# Nanobody variants against a bacterial CENP-V/GFA domain protein

The target is a bacterial CENP-V/GFA domain-containing protein, and the sequence used here may be just one domain of it.

Target sequence: MSIKKGSCLCGEVHFEVEGDFESFFLCHCGRCRKDTGSSHAANLFSSSATLRWLTGQDKVKVFTLPSTLHTKSFCSVCGSALPNIQMEGDLLVVPAGSLDSELFFKPNAHINISGKAEWDQDFETLPKIDNDPVNA

The site considered here is a surface of beta strands, together with neighboring loops and a short stretch of helix. The binder is a 120-residue nanobody (VHH).

Starting nanobody sequence: DVQLVESGGGLVQPGGSLRLSCAASGFTSSIAMMGWFRQAPGKEREFIGHILISVGETFYAVSEKGRFTISRDNSKNTLYLQMNSLRPEDTAVYYCAAYDASEEGYRSYWGQGTLVTVSS

A model of the two together, with the target as the first chain:
């Protein structure tokens, strides 16, 4: 079985995921954009993997948007997105950016593309800079 | 609501083959993926594989070892699991699942399962 480790930005929370991820979606809906402050959320999904909190579980907060299934789990100290379990299907959701281990699993698809921000286009045509431009 | 009904389970001898079906009703355009799972008595539910509905791409659990094939027919509402070279260790209840990835949130739907017994 595969074990992946992750943490929040401030290091107060550490976790492990044991088992397989079943899918990896890039979701562009308006709620995911507000949740992340980004063009899309990048989430891994599993109905078979097990989440274990190693440290800082008391710092993990969960918010569910009323009248929806949209759920956000995060570190109460630094705000970093963290894994959550959606109770109605035993579905584990892991923000890809919360993982410290190498993933070896590429996104399957972009989803909810009708919700894309107007600026969410042509990213591959932008200049690609290795270092902070101020330090170059 | 999406309803999933598995069928095609039964008793089969080691080395045999079996094809499971999952009939879906209430299927919506927001269903992104369908997959197969199994659960042997006293064991955790095990992922077998999935298919992306829009493009038909399949992915399988690493442990599957190439004996199982997931496919979907032209009518778009029936998922299949072709199981070959069956072993007693494949004895389990087999479940079909569908994943809704709409703006309302992520939701999964599960069938009640179909029993596969592999014994000599």
């Amino acid at each position: 079985m595969s074990i992946k480790k992750g943490s929040c930005l401030c290091g107060e929370v550490h976790f492990e995921v044991e088992g397989d991820f079943e899918s990896f979606f890039l979701c562009h809906c308006g709620r995911c954009r507000k949740d992340t402050g980004s063009s899309h959320a990048a989430n891994l999904f599993s109905s078979s993997a097990t989440l274990r909190w190693l440290t800082g579980q008391d710092k993990v907060k969960v918010f569910t948007l009323p009248s929806t299934l949209h759920t956000k789990s995060f570190c109460s100290v630094c705000g970093s997105a963290l894994p959550n379990i959606q109770m109605e299907g035993d579905l584990l959701v892991v923000p890809a950016g919360s993982l410290d281990s190498e993933l070896f699993f590429k996104p399957n698809a972009h989803i909810n593309i009708s919700g894309k921000a107007e600026w969410d286009q042509d990213f591959e045509t932008l200049p690609k800079i290795d270092n902070d431009p101020v330090n170059a | 609501d999406v309803q999933l009904v598995e069928s095609g389970g039964g008793l089969v001898q080691p080395g045999g083959s079996l094809r499971l079906s999952c009939a879906a009703s209430g299927f919506t355009s927001s269903i992104a993926m369908m997959g197969w799972f199994r659960q042997a008595p006293g064991k955790e539910r095990e992922f077998i594989g999935h298919i992306l509905i829009s493009v038909g791409e399949t992915f399988y659990a690493v442990s599957e070892k190439g004996r199982f094939t997931i496919s979907r027919d032209n009518s778009k509402n029936t998922l299949y699991l072709q199981m070959n070279s069956l072993r007693p260790e494949d004895t389990a209840v087999y479940y079909c699942a569908a994943y809704d990835a709409s703006e309302e949130g992520y939701r999964s739907y599960w069938g009640q399962g179909t029993l596969v017994t592999v014994s000599s």

The structures and effects on binding described below come from a structure prediction model, so they are plausible estimates rather than measurements. Each variant is compared with the parent sequence, meaning the best design up to that point. Residues are numbered sequentially along each chain, not by an antibody scheme.

## 1. Y99K

Replacing the binder's Y99, in CDR3, with lysine is predicted to be deleterious. The substitution trades an aromatic ring for a flexible, positively charged chain. Neither the starting design nor the variant is placed on the target with confidence, so contacts cannot explain the difference. Y99 stays.

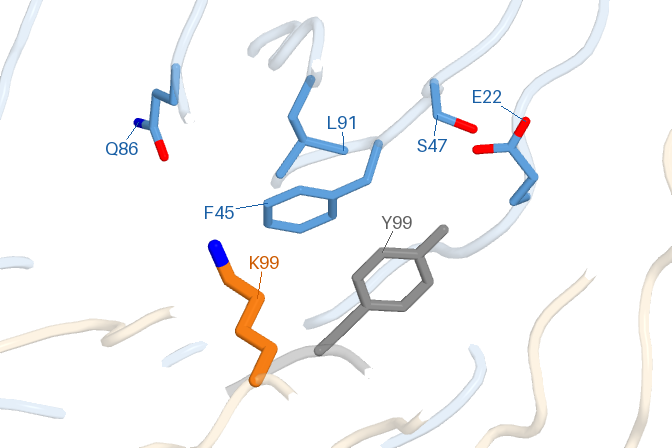
Y99K, with the old side chain in gray, the new one in orange, and target E22, F45, S47, Q86 and L91 in blue. The close-ups each come from a single predicted structure, whose polar contacts are dashed; a bond that most other predictions lack is treated as absent in the text.

## 2. L52H

In CDR2, L52H is predicted to be deleterious. Histidine puts a polar ring where the binder had a branched hydrocarbon. A loss of hydrophobic surface might be responsible, but there is no dependable pose against which to check that idea. The parent sequence keeps L52.

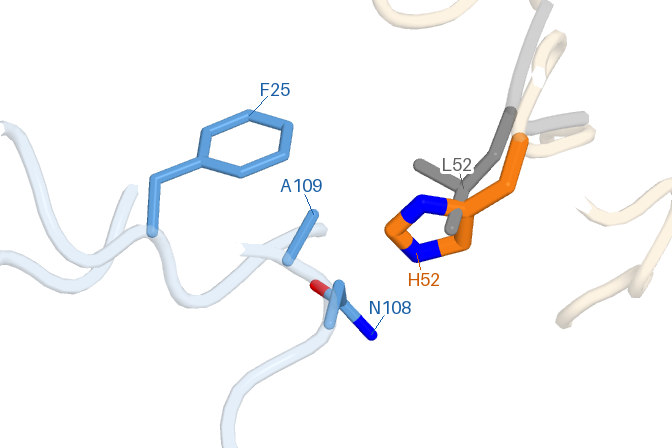
L52H with target F25, N108 and A109.

## 3. L52W

Tryptophan at the same CDR2 position is also predicted to be deleterious. It is largely hydrophobic, so polarity alone is unlikely to account for both results. Leucine may suit this position better than either rigid ring, although the binding mode remains unresolved. The substitution is dropped.

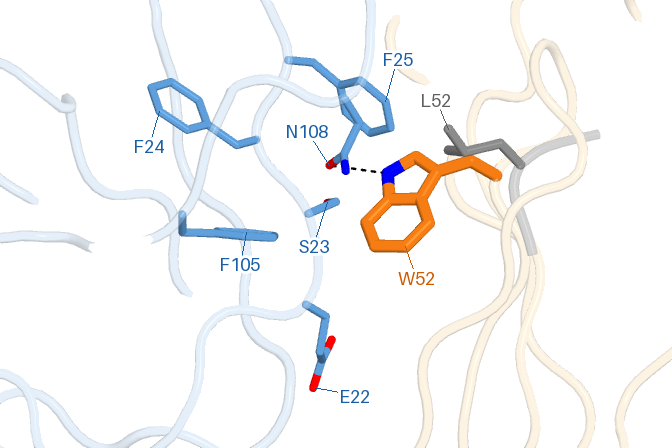
L52W with target E22, S23, F24, F25, F105 and N108.

## 4. M33V, E104A and G105L

This variant combines M33V in CDR1 with E104A and G105L in CDR3, and is predicted to be deleterious. It shortens a hydrophobic side chain, removes a negative charge and adds bulk at a flexible glycine. The complex is uncertain before and after, and the effect cannot be assigned to any one substitution. None is kept.

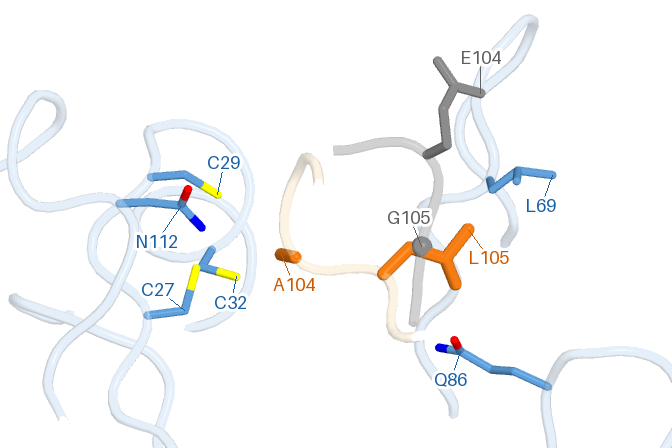
E104A and G105L near target C27, C29, C32, L69, Q86 and N112, with the parent binder superimposed on the variant's pose.

## 5. E104N, G105P and Y106N

Changing three consecutive CDR3 residues with E104N, G105P and Y106N is predicted to be deleterious. The loop loses a charge and an aromatic ring, while proline restricts a backbone that glycine left free. Any of these could matter, and no reliable contacts are available to tell them apart. The parent sequence is unchanged.

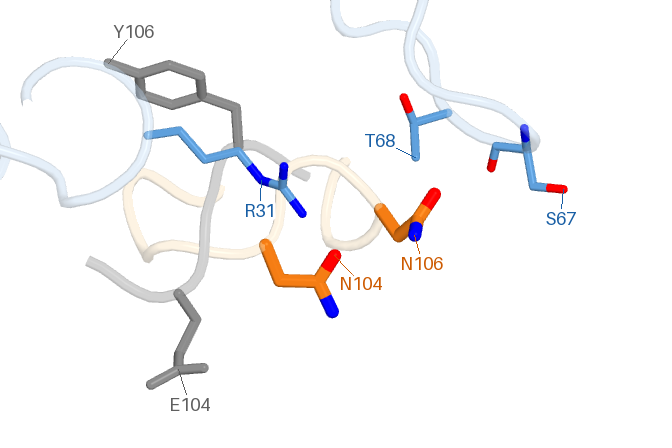
Y106N and E104N near target R31, S67 and T68, with the parent binder overlaid on the variant's pose.

## 6. M33W, L52K and E103N

Together, M33W in CDR1, L52K in CDR2 and E103N in CDR3 are predicted to be deleterious. They add a bulky ring and make the binder's loops more positive. The model again settles on no convincing arrangement of the two proteins, which leaves the cause open. The starting design remains the parent sequence.

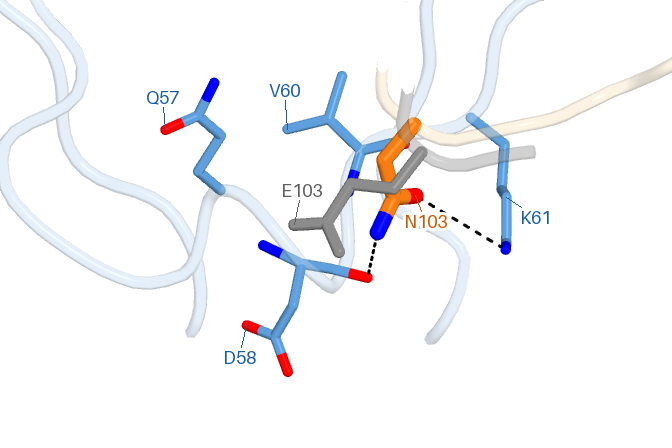
E103N near target Q57, D58, V60 and K61, with the parent binder aligned to the variant's pose.

## 7. Y106S

On its own, the CDR3 substitution Y106S is predicted to be deleterious. Serine keeps a hydroxyl group but lacks the ring and reach of tyrosine. This suggests that a large side chain is useful here, though neither structure is certain enough to show why. Y106 is retained.

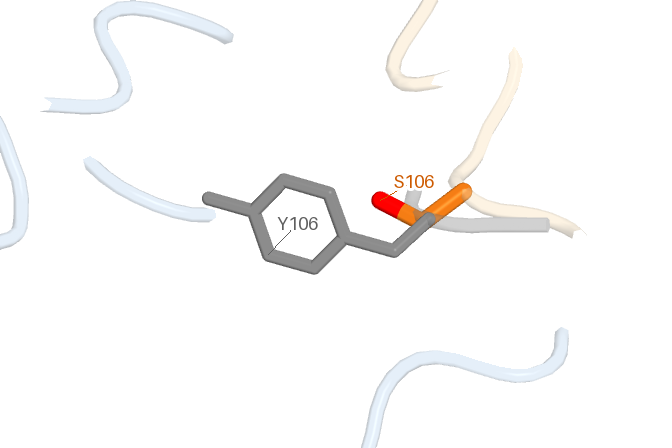
Y106S with the parent binder overlaid on the variant's pose and no target residue near enough to draw.

## 8. Y99F

The CDR3 substitution Y99F is predicted to be strongly beneficial. Unlike its parent, the variant adopts a well-defined position on the target, with binder F99 resting against target F25, F45 and L91. These three strand residues form a hydrophobic patch.

Phenylalanine is tyrosine without the hydroxyl, and burying a polar group among nonpolar side chains costs hydrogen bonds to water. The patch therefore probably prefers a purely hydrophobic partner, which would also fit the result for Y99K. This variant becomes the parent sequence.

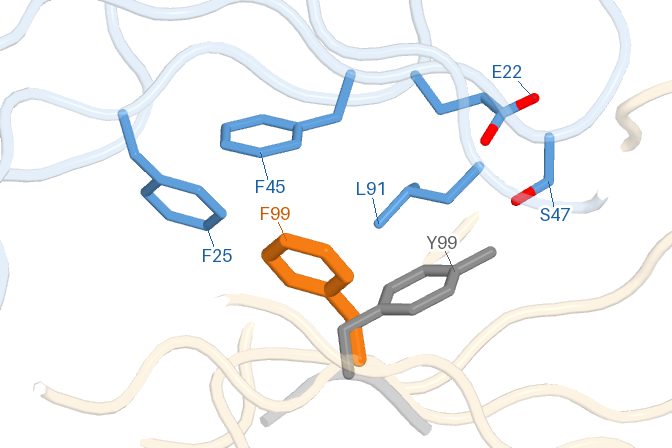
Y99F with target E22, F25, F45, S47 and L91.

## 9. S108R

Near the end of CDR3, S108R is predicted to be beneficial. The binder's serine only grazes target M87 and D90. Arginine reaches farther, forming a salt bridge with target E22 and a hydrogen bond to target S47 while lying against target G89 and L91.

Elsewhere, binder framework residue W110 gains a hydrogen bond to the backbone of target G89, and binder A32 loses contact with target F25. The gain plausibly comes from engaging the polar residues beside the hydrophobic patch. R108 is carried forward with F99.

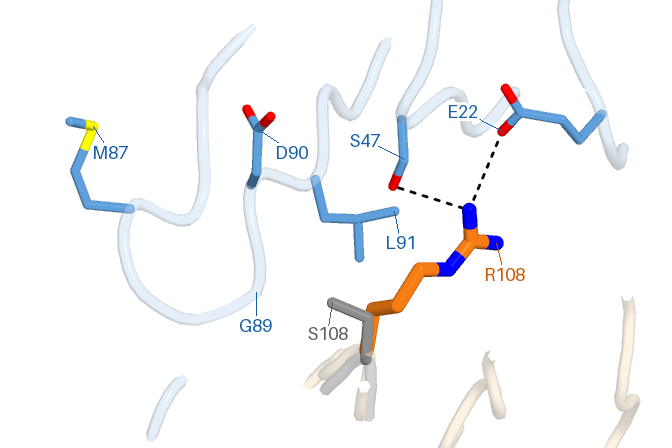
S108R with target E22, S47, M87, G89, D90 and L91.

## 10. F99R, E103Y and R108A

The CDR3 combination of F99R, E103Y and R108A is predicted to be strongly deleterious. In the parent sequence, F99 covers the hydrophobic patch, R108 engages target E22 and S47, and E103 touches target C29 while its backbone hydrogen bonds to target R31. The variant can no longer be placed reliably on the target.

A charge facing the patch is a likely contributor, in line with Y99K, but the other two substitutions may share the cost. All three are discarded.

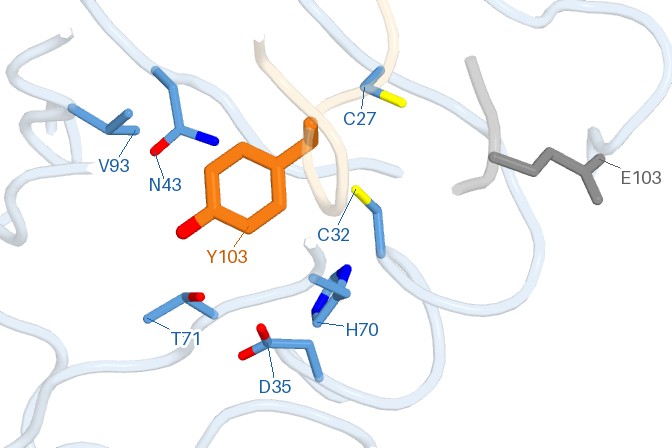
E103Y near target C27, C32, D35, N43, H70, T71 and V93, with the variant superimposed on the parent's pose.

## 11. E104Q

Exchanging the acid at CDR3 position 104 for its amide, E104Q, is predicted to be neutral. With either residue, the binder's backbone hydrogen bonds to the backbone of target loop residues L69 and H70. Such bonds do not require a charged side chain, which probably explains the tolerance. The parent sequence keeps E104.

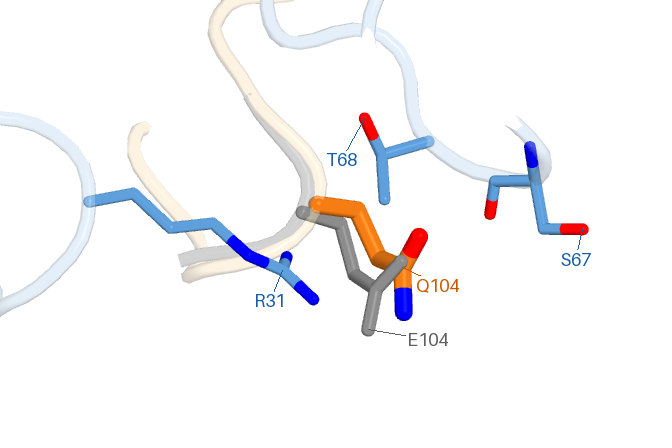
E104Q with target R31, S67 and T68.

## 12. R108L

Leucine in place of the binder's R108 is predicted to be deleterious. It can form neither the salt bridge with target E22 nor the hydrogen bond to target S47, and it makes only glancing contact with target S47, M87 and D90.

Binder W110 shifts its hydrogen bond from the backbone of target G89 to target D90, and binder R107 comes to rest on target M87. These adjustments apparently do not make up for the lost interactions, and R108 stays.

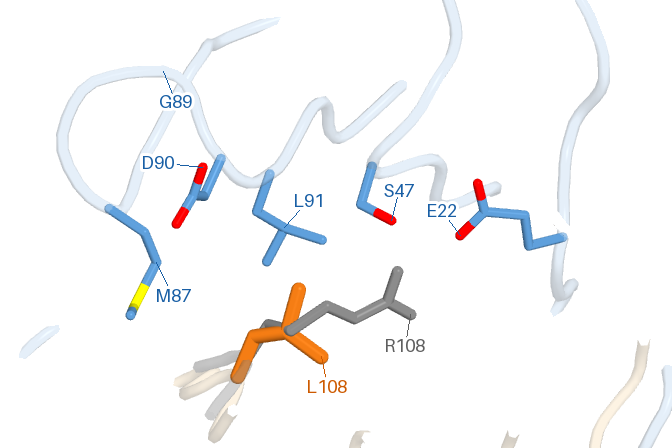
R108L with target E22, S47, M87, G89, D90 and L91.

## 13. R108N

At the same position, R108N is predicted to be neutral. Asparagine preserves the hydrogen bond to target S47, but gives up the salt bridge and the packing against target G89 and L91. New contacts form between binder M33 and target N108, binder R45 and target S47, and binder R107 and target M87. Meanwhile, binder Y106 leaves target V93, and binder W110 loses its bond to target G89.

Set beside R108L, this suggests that the hydrogen bond to target S47 matters more than the positive charge, although the new contacts may also compensate. The parent sequence retains arginine.

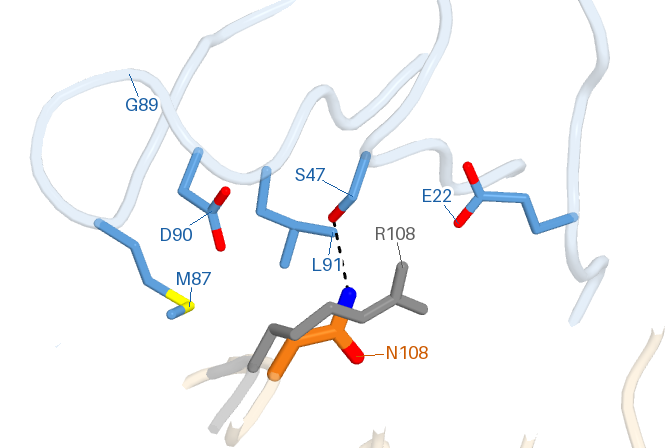
R108N with target E22, S47, M87, G89, D90 and L91.

## 14. M33L, F59T and F99L

A variant carrying M33L in CDR1, F59T in CDR2 and F99L in CDR3 is predicted to be beneficial. Binder M33 lies against target S23, whereas L33 meets target F25. Binder L99 covers the same target residues as F99, namely F25, F45 and L91. Binder F59 has no consistent partner, and T59 only brushes target N108.

In addition, binder A32 regains contact with target F25, and binder H50 settles against target E22 and S23. The two leucines may allow a closer fit around target F25, but no substitution is tested alone, so the credit belongs to the set. All three enter the parent sequence.

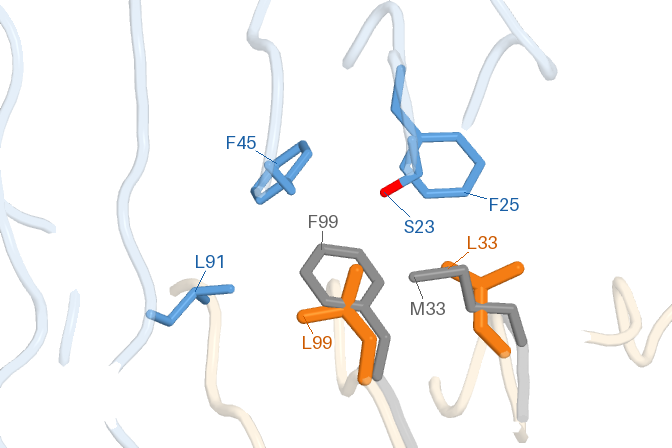
F99L and M33L with target S23, F25, F45 and L91.

## 15. L99F, E104D and R108L

Introduced together in CDR3, L99F, E104D and R108L are predicted to be deleterious. Binder F99 contacts the same hydrophobic trio as L99. In this parent, E104 has a salt bridge with target R31 as well as its backbone bonds to target L69 and H70, and D104 preserves all of them.

The clearest change is at binder position 108, where leucine rests on target D90 and the bonds to target E22 and S47 disappear. Binder W110 gains a hydrogen bond to target D90, but binder A32 and H50 lose their packing against target F25 and S23, respectively. R108L is the likeliest cause given variant 12, though the others may contribute. None is adopted.

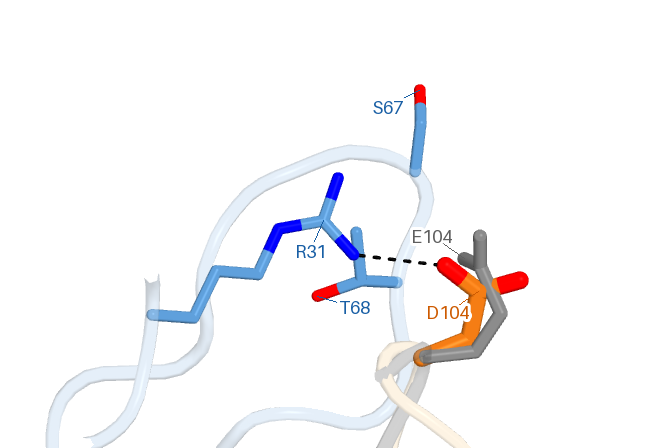
E104D with target R31, S67 and T68.

## 16. Y106F

Removing a hydroxyl from CDR3 with Y106F is predicted to be neutral. Binder Y106 hydrogen bonds to target N43 and sits against target F45 and V93. Phenylalanine loses that bond and contacts target C27 and F45, while binder framework residue F37 picks up target S48.

Taken with Y106S, this points to the ring as the useful part of the residue, although serine was tested in a different parent. Y106 remains.

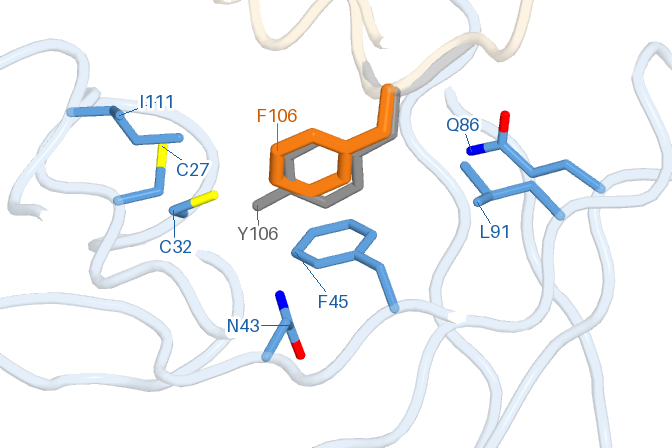
Y106F with target C27, C32, N43, F45, Q86, L91 and I111.

## 17. L33K

In CDR1, L33K is predicted to be strongly deleterious. Lysine gives up leucine's contact with target F25. It instead lies along target S23, hydrogen bonding to that residue and to the backbone of target E22, and binder H50 loses its packing against target S23.

Extra hydrogen bonds do not necessarily improve an interface. Here they probably fail to repay the loss of hydrophobic contact and the cost of partly removing a charge from water. L33 is kept.

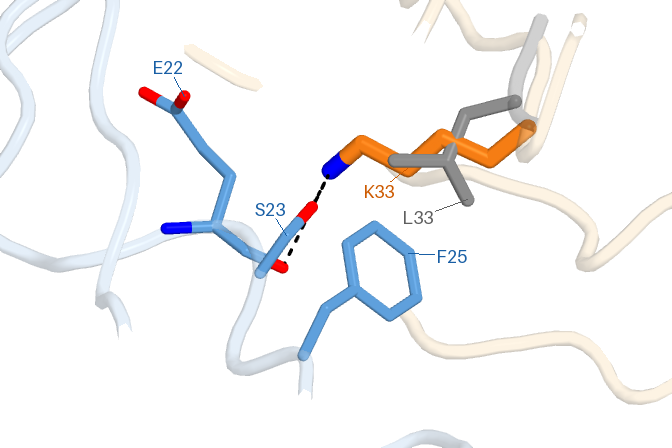
L33K with target E22, S23 and F25.

## 18. R108Y

Tyrosine at CDR3 position 108 is predicted to be strongly deleterious. Its ring leans on target S47 and L91 but reproduces neither arginine's hydrogen bond to target S47 nor its salt bridge with target E22. Binder L52 gains contact with target N108, while binder H50 loses target S23 and binder L99 loses target L91.

The rigid ring may both miss the polar partners and disturb packing on the neighboring patch, which could explain why the penalty is large. The parent sequence keeps R108.

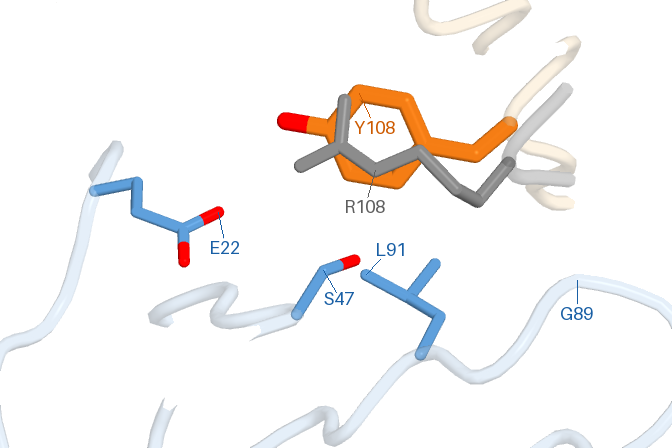
R108Y with target E22, S47, G89 and L91.

## The best-ranked design

Variant 14 ranks highest overall. It differs from the start by M33L, F59T, Y99L and S108R, which together are predicted to be strongly beneficial, and its interface is modelled with confidence.

Final nanobody sequence: DVQLVESGGGLVQPGGSLRLSCAASGFTSSIALMGWFRQAPGKEREFIGHILISVGETTYAVSEKGRFTISRDNSKNTLYLQMNSLRPEDTAVYYCAALDASEEGYRRYWGQGTLVTVSS

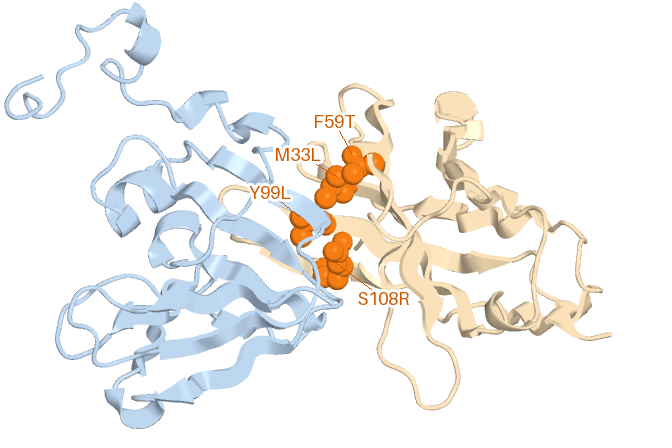
The whole final complex, with the target in pale blue, the binder in pale orange and the side chains that differ from the start as orange spheres.

## What this target wants from a binder

The predictions favor nonpolar cover for target F25, F45 and L91. Binder position 99 contacts all three and accepts leucine or phenylalanine. Binder A32, L33 and L52 gather around target F25, and an aromatic ring at binder position 106, either tyrosine or phenylalanine, adds contact with target F45.

Around this patch, the favored contacts are more polar. Binder position 108 does best with a side chain that hydrogen bonds to target S47. Arginine does so while also pairing with target E22, and asparagine ranks about equally. Binder E103 and E104 hydrogen bond through their backbones to target R31, L69 and H70, and position 104 tolerates glutamine in the parent tested. The modelled interface also includes binder H50 and framework residues F37, R45, F47 and W110, which between them meet target E22, S23, S47, G89 and D90, though no variant tests these positions.

The predictions argue against tyrosine or a positive charge at binder position 99, lysine at 33, and leucine or tyrosine at 108. On the less certain evidence of variants without a reliable pose, they also disfavor histidine or tryptophan at 52 and serine at 106.